# Side-chain substitutions in a minibinder directed at Pandoraea nitrate reductase

The target was a nitrate reductase from Pandoraea, or possibly one domain of it, with this sequence: MHLYQRLPIFVFEIEACENLKYITMAIRFNLDRNGQHLSLADWQRLPYEARETLASCVPGDEDFAARLEEIARTHLGQEVARSVDPAPTAWQDANALPPGLLRQCELADLLPPDVGNWGTLTPFRRYVLAKLSRRDTLNHCFVPAMLEFGLAQTQAEL

The binder was a 63-residue miniprotein that began as: MTEEEFEELKELAKGDPKAKKILDRLIREERELIESGEPDDMSLMLAWFRIQMTKLYKKLKSQ

Predicted complex (target, then binder):
Amino acid sequence: MHLYQRLPIFVFEIEACENLKYITMAIRFNLDRNGQHLSLADWQRLPYEARETLASCVPGDEDFAARLEEIARTHLGQEVARSVDPAPTAWQDANALPPGLLRQCELADLLPPDVGNWGTLTPFRRYVLAKLSRRDTLNHCFVPAMLEFGLAQTQAEL
Amino acid sequence: MTEEEFEELKELAKGDPKAKKILDRLIREERELIESGEPDDMSLMLAWFRIQMTKLYKKLKSQ
């Protein structure tokens, strides 16, 4: 069975998440919900089984914070750090495109997506796009996510 | 990609001007991301650079 078929991993993430080497967007969502921080270095120090346990948590899993605390104590000998960066919140408004998303569209030569289509996305998919659009320079994962979610439209498609 | 593979990639790219240009850009952009102070929130973007370098390495090794 392919990894992405049993874990909450988008197609655009599959290469990055081979052997769970990198942190998934679902884990980022759960970290942000709980104000928790996990560095990539600490993630990669975890045994595969612990990484798979965390990666199998669906977005919004009520037990995620406690599981991460236990895993960090058991395998890293440390408490889970607190996040110091505010999580994005613009994704919560299903009726307005986040300004960062519009900026990434401009950088990528994409038309702004239809706000109706944005609003039909699940909250988690809106979170993903908001998370991938925080920078002033192009995020190379942004366009693949927009394509997978059905929001990408180039000017050539007009 | 291991550190040893990355060092080998750098040596292989010296003999291929197009590969050298691509690799230099990847190294520069990855460094700029890390220095921005946001690398942990950008795990997949960091992965993207290493994936591109791995693909380049495999291409050069197959030549």

The site combined a helical surface around target Ala16 and Met25 with loops bearing target Tyr22, Asn139 and His140. Its charged residues included target Glu15, Arg28, Lys131, Arg134 and Arg135. The binder met it mainly through helix 3 and the preceding loop.

All structures and outcomes described here were computed, and none was measured. Each variant was compared with the parent sequence, meaning the best design at that point. Residues belong to the binder unless assigned to the target.

(1) Phenylalanine in place of Asp41, tyrosine in place of Leu44 and valine in place of Ile51 ranked far worse than the starting sequence. Asp41, in the loop, had formed salt bridges with target Arg28, Lys131 and Arg134. On helix 3, Leu44 had rested against target Glu13 and Met25, and Ile51 against target Glu15 and Ala16. The variant could not be placed reliably, but removing a carboxylate from such basic surroundings was a plausible cost.

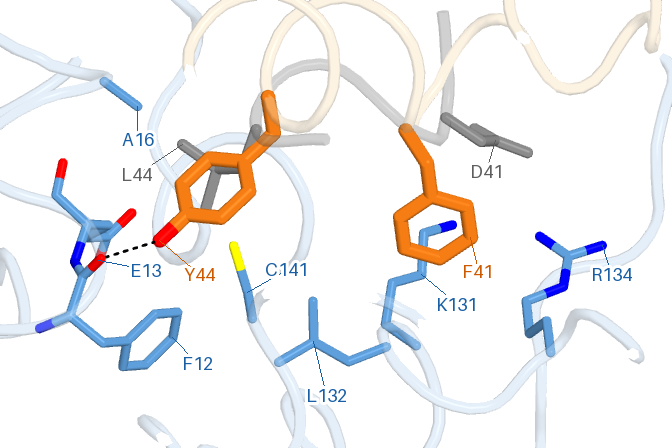
Tyrosine in place of Leu44 and phenylalanine in place of Asp41 are shown near target Glu13, Lys131 and Arg134, with old side chains gray, new ones orange and target residues blue. In every panel, a dashed line is a polar contact in that particular model; the discussion ignores those that don't recur across predictions.

(2) With tyrosine in place of Trp48, arginine in place of Ile51 and glutamate in place of Lys55, the predicted effect was strongly negative. These helix 3 substitutions left no dependable model of the complex. Trp48 had lain against target His140, which a smaller ring may cover less well. Lys55 had paired with target Glu15, which a glutamate would be expected to repel.

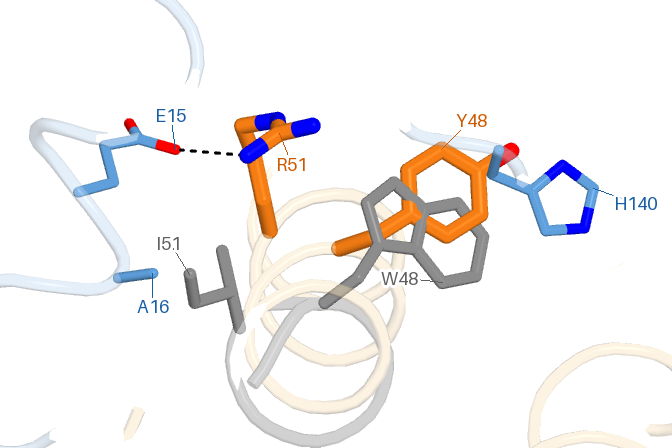
Arginine in place of Ile51 and tyrosine in place of Trp48 appear with target Glu15, Ala16 and His140.

(3) A variant with glutamine in place of Met45 and arginine in place of Ile51 scored below the parent sequence. Gln45, on helix 3, kept the contact with target Asn139 and added a hydrogen bond to the backbone of target His140. Arg51 took over the salt bridge to target Glu15 from Lys55 but gave up target Ala16, while Ser43 lost its hydrogen bond to the backbone of target Ile23. Arginine thus seemed to sacrifice nonpolar packing merely to exchange one ion pair for another.

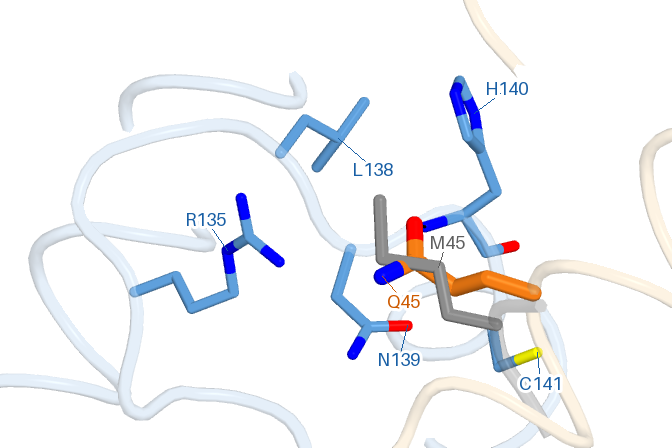
Glutamine in place of Met45 is shown with target Asn139 and His140.

(4) Glutamate in place of Ser43, asparagine in place of Leu44 and tyrosine in place of Trp48 were heavily disfavored by the calculation. The binding geometry was uncertain. Glutamate may have been too long for the position beside the backbone of target Ile23, and asparagine too polar to replace leucine against target Met25.

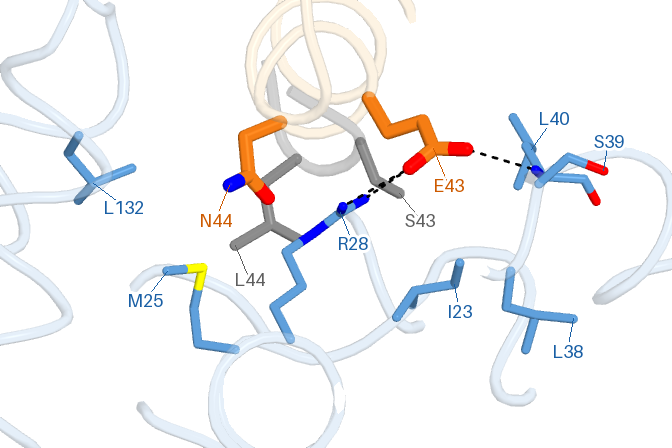
Asparagine in place of Leu44 and glutamate in place of Ser43 appear with target Ile23, Met25 and Arg28.

(5) Histidine in place of Met42, glutamine in place of Met45 and glutamine in place of Arg50 ranked better, and this variant became the parent sequence. In the loop, His42 only grazed target Arg135, against which methionine had packed. Gln45 stayed against target Asn139, Gln50 remained at the fringe of target Tyr22, and Ser43 gained packing with target Ile23. An amide may suit the polar neighborhood of target Asn139, but these modest shifts did not clearly explain the gain.

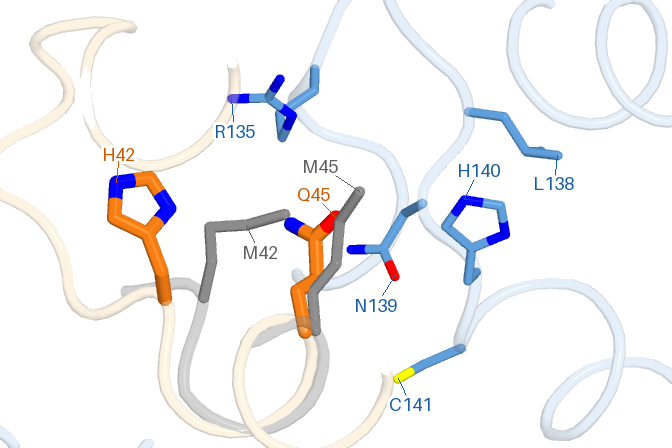
Glutamine in place of Met45 and histidine in place of Met42 are drawn with target Arg135, Asn139 and His140.

(6) The calculation strongly disfavored tyrosine in place of Asp41, tyrosine in place of Ala47 and asparagine in place of Trp48. No credible bound arrangement emerged. Ala47, on helix 3, had fitted against target Ala16 and Tyr22, where a large ring probably lacked room. The variant also removed the charge that paired with target Arg28 and the indole that met target His140.

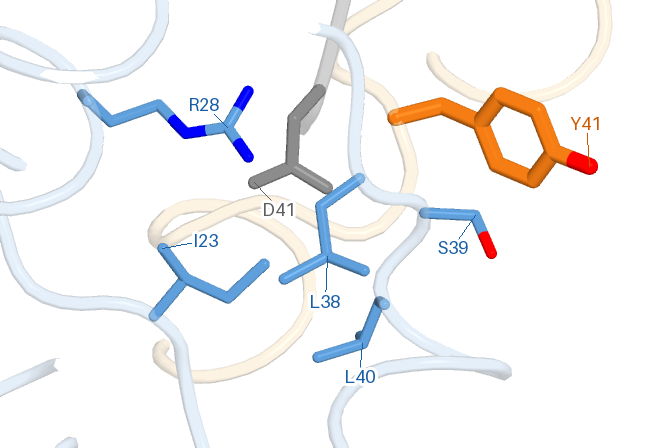
Tyrosine in place of Asp41 is shown with target Arg28 and Leu40, with the variant laid onto the earlier design's pose.

(7) Tyrosine in place of Leu33, lysine in place of Pro39 and lysine in place of Gln50 scored far below the parent sequence. Tyr33, on helix 2, retained leucine's packing with target Arg135 and added a backbone hydrogen bond to it, and the backbone of Lys39 bonded to target Asp85. Lys50 stayed peripheral. However, Ser43 lost its packing with target Ile23, as did Phe49 with target His140. Those losses, perhaps with the added positive charge near a basic surface, may have outweighed the new bonds.

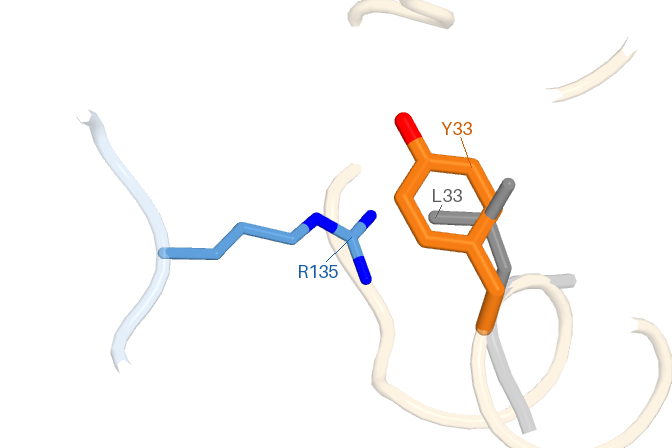
Tyrosine in place of Leu33 appears beside target Arg135.

(8) A variant carrying aspartate in place of Glu29, arginine in place of Ser43 and glycine in place of Lys55 was predicted to bind much more weakly. Its position on the target was unresolved. Glu29, on helix 2, had hydrogen-bonded to target His140, possibly beyond the reach of aspartate. Arginine may have crowded target Ile23, while glycine removed the partner of target Glu15 and tends to destabilize helices.

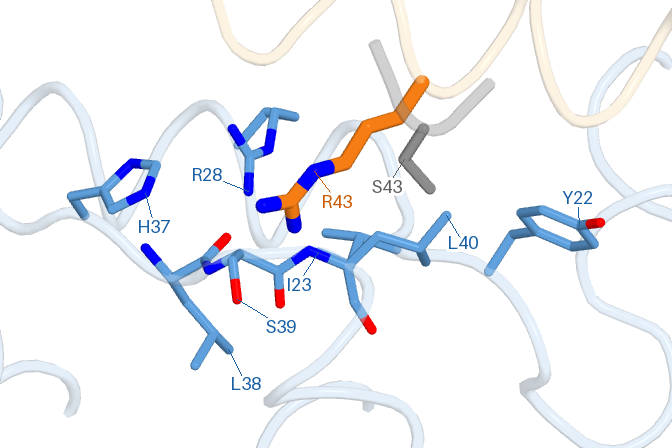
Arginine in place of Ser43 is shown with target Tyr22, Ile23 and Leu40, with the variant superimposed on the earlier design's pose.

(9) For valine in place of Leu46 and valine in place of Lys55, the predicted effect was negative. Val46 settled against target Tyr22 and Leu40, which leucine had only brushed, but Val55 offered nothing to replace the salt bridge with target Glu15. Helix 2 also lost its contacts with target His140 and Arg135. The low helix propensity of valine may have added to the cost.

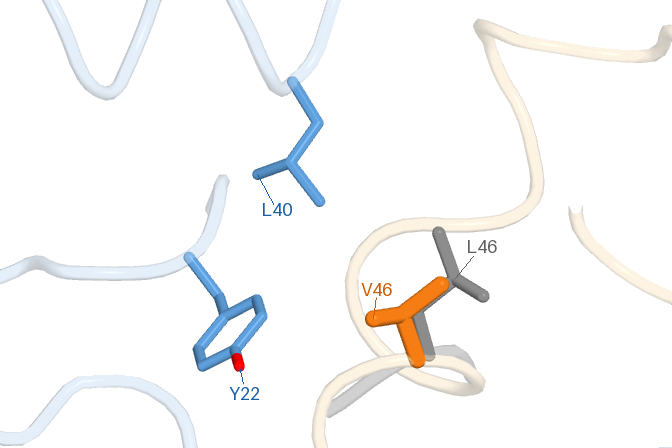
Valine in place of Leu46 is drawn with target Tyr22 and Leu40.

(10) Leucine in place of both Ala47 and Ile51 ranked far worse. The original residues had both touched target Ala16, and the variant yielded no trustworthy complex. Since both positions stayed nonpolar, shape was the likelier cause, through added bulk at position 47, altered branching at position 51, or both.

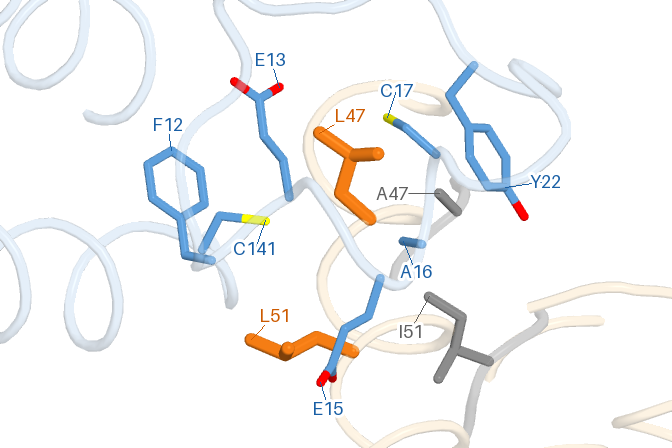
Leucines in place of Ala47 and Ile51 appear with target Glu15, Ala16 and Tyr22.

(11) Proline in place of Leu33, asparagine in place of Asp41 and glutamine in place of Leu44 were strongly disfavored by the calculation. The new contacts could not be assigned, although each substitution had a plausible drawback. Proline could distort helix 2, asparagine lacks the charge to form a salt bridge with target Arg28, and glutamine is a more polar neighbor for target Met25.

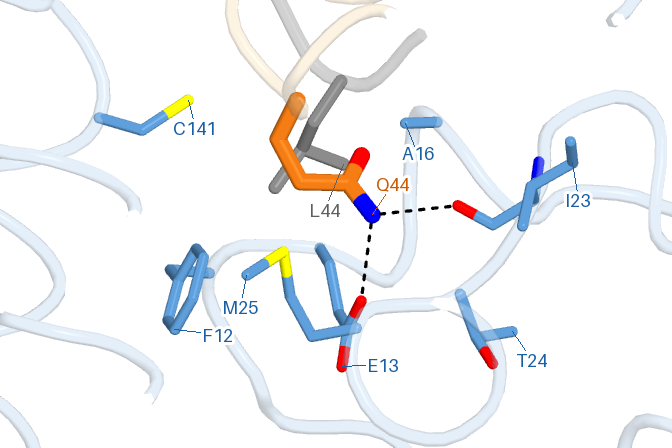
Glutamine in place of Leu44 is shown with target Phe12, Glu13 and Met25.

(12) With glycine in place of Glu38 and isoleucine in place of Asp40, the variant scored below the parent sequence. Both loop acids had made only glancing contacts, Glu38 with target Asp85 and Arg135, and Asp40 with target Arg28. Gly38 had no stable partner and Ile40 scarcely reached target Asp85, although Gln45 gained a hydrogen bond to target Asn139. Direct contacts explained little, and the acids may instead have supplied longer-range attraction to the target's basic residues.

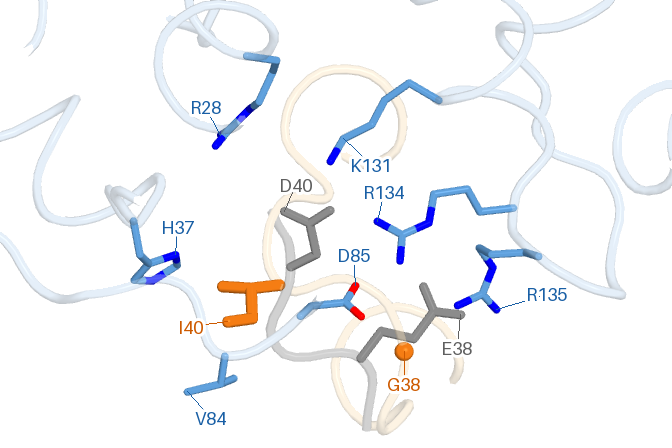
Isoleucine in place of Asp40 and glycine in place of Glu38 appear with target Arg28, Asp85 and Arg135.

(13) Weaker binding was predicted for tyrosine in place of Pro39 and lysine in place of Asp40. Unlike proline, which had no lasting contact, Tyr39 lay against target Asp85, Arg134 and Arg135, and the backbone of Lys40 bonded to target Asp85. Yet Asp41 lost its salt bridge with target Arg28, and Phe49 parted from target His140. The loop appeared to gain contacts at the expense of more useful ones.

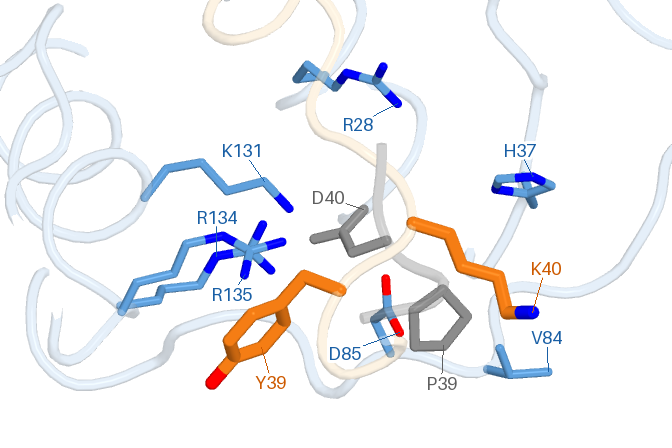
Lysine in place of Asp40 and tyrosine in place of Pro39 are drawn with target Asp85, Arg134 and Arg135.

(14) Tyrosine in place of Asp41 together with arginine in place of Ile51 ranked far worse. Tyr41 leaned on target Lys131 and Arg134 instead of pairing with target Arg28, and Arg51 again bridged to target Glu15 while leaving target Ala16. Glu29 and Ser43 lost their hydrogen bonds, and Leu33 its packing. The milder decline of variant 3, which also carried Arg51, pointed to a cost of replacing Asp41, although the two variants differed elsewhere too.

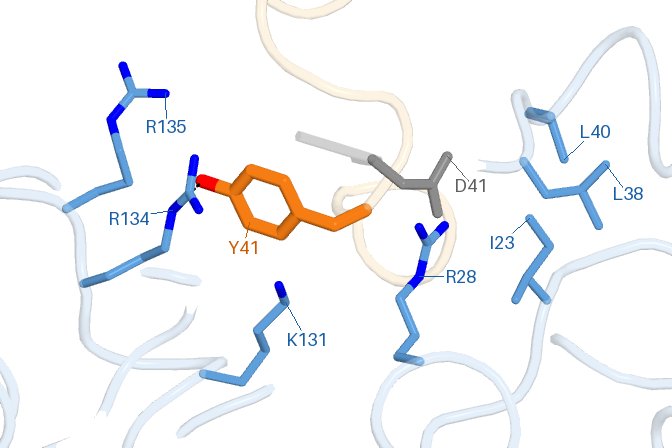
Tyrosine in place of Asp41 appears with target Arg28, Lys131 and Arg134.

(15) The calculation disfavored glutamate in place of Pro39 and proline in place of Gln45. Glu39 reached target Ser39, but Pro45 only skimmed target Asn139 and Cys141, and Asp41 no longer paired with target Arg28. Proline, which lacks both glutamine's reach and a backbone amide hydrogen, may have shifted the start of helix 3 and the adjoining loop.

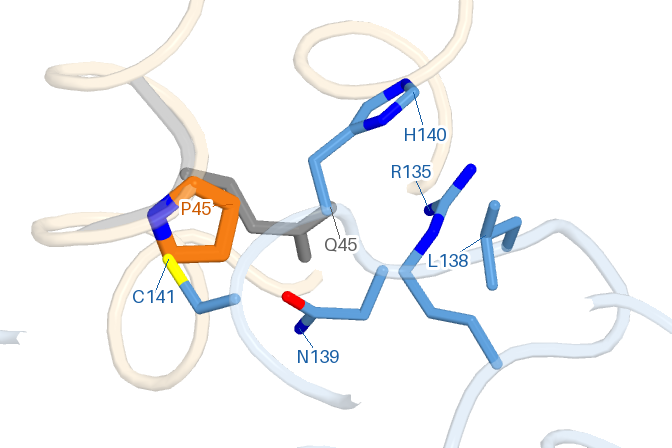
Proline in place of Gln45 is shown with target Asn139 and Cys141.

(16) Asparagine in place of Trp48 and arginine in place of Ile51 had a large negative predicted effect. No well-defined complex was obtained. Because variants 3 and 14 had kept a defined position despite Arg51, the loss of the broad indole surface against target His140 was the likelier source of this further disruption.

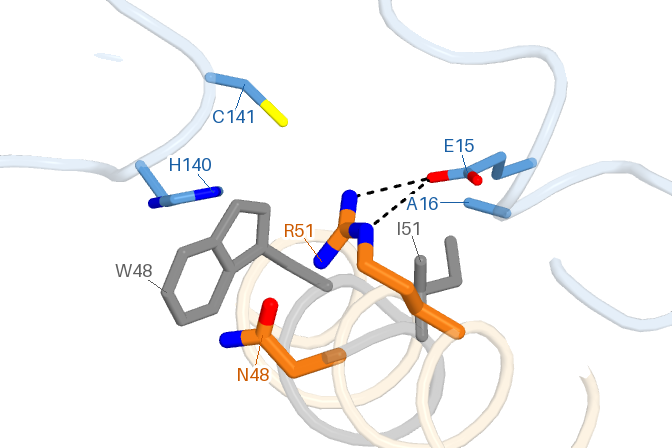
Arginine in place of Ile51 and asparagine in place of Trp48 appear with target Glu15, Ala16 and His140.

(17) Histidine in place of Trp48 and leucine in place of Phe49 scored far below the parent sequence. Both original aromatic residues had packed against target His140, and the variant could not be positioned with confidence. A smaller ring and an aliphatic side chain presumably covered that histidine less effectively.

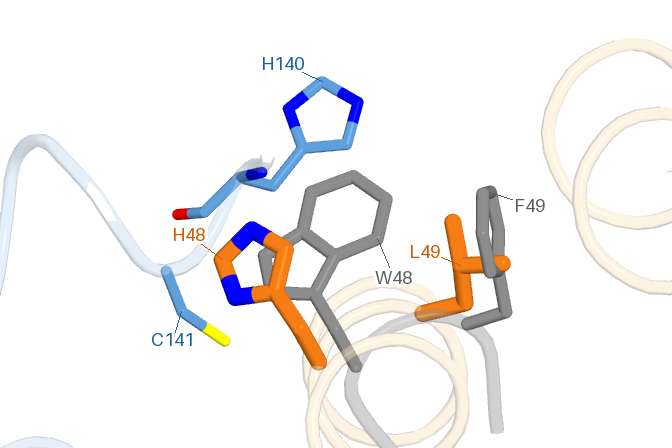
Histidine in place of Trp48 and leucine in place of Phe49 are drawn with target His140 and Cys141.

(18) Alanine in place of Pro39 and threonine in place of Ser43 scored far above the parent sequence, and both were retained. Like proline, Ala39 had no persistent partner. Whereas serine had engaged target Ile23, Thr43 packed against target Leu40, plausibly through its extra methyl group. Glu32 on helix 2 gained a salt bridge with target Arg135, and Gln45 a hydrogen bond to target Asn139. Releasing the proline constraint may have let the loop settle, but the two contributions could not be separated.

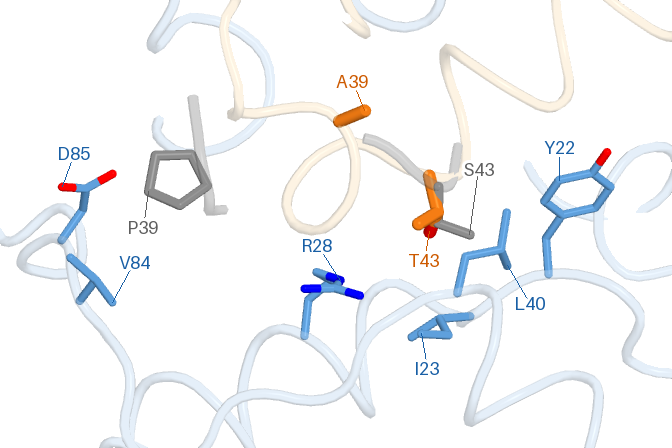
Threonine in place of Ser43 and alanine in place of Pro39 appear with target Ile23, Leu40 and Asp85.

Variant 18 was the best design overall and ranked far better than the start. It combined Ala39 and Thr43 with His42, Gln45 and Gln50 from variant 5, giving this sequence: MTEEEFEELKELAKGDPKAKKILDRLIREERELIESGEADDHTLQLAWFQIQMTKLYKKLKSQ

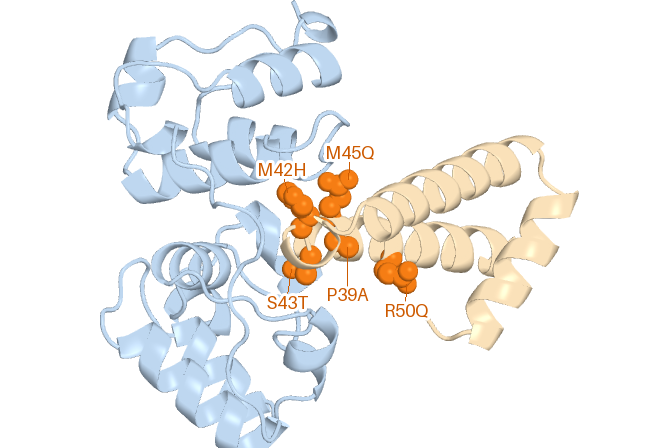
The final complex is shown with the target pale blue, the binder pale orange and the side chains that differ from the start as orange spheres.

Because substitutions always came in groups, the preferences of individual positions remained inferences. The predictions favored a closely fitted nonpolar face on helix 3, with leucine at position 44 against target Glu13 and Met25, a small alanine at 47 against target Ala16 and Tyr22, and isoleucine at 51 against target Glu15 and Ala16. They also favored large aromatic residues, tryptophan at 48 and phenylalanine at 49, against target His140. Near the start of that helix, the best design used a compact threonine at 43 for target Leu40 and glutamine at 45 to hydrogen-bond with target Asn139 and the backbone of target Leu138.

Around this face, the predictions favored complementary charge: an acidic loop with Asp41 facing target Arg28, Glu32 and Glu38 facing target Arg135, and Lys55 facing target Glu15. They disfavored variants that removed the loop acids or Lys55, put long charged residues at 43 or 51, replaced Leu44 with a polar or aromatic residue, enlarged Ala47, shrank Trp48 or introduced proline into a helix. New contacts at the periphery generally did not compensate for disturbing the central packing and salt bridges.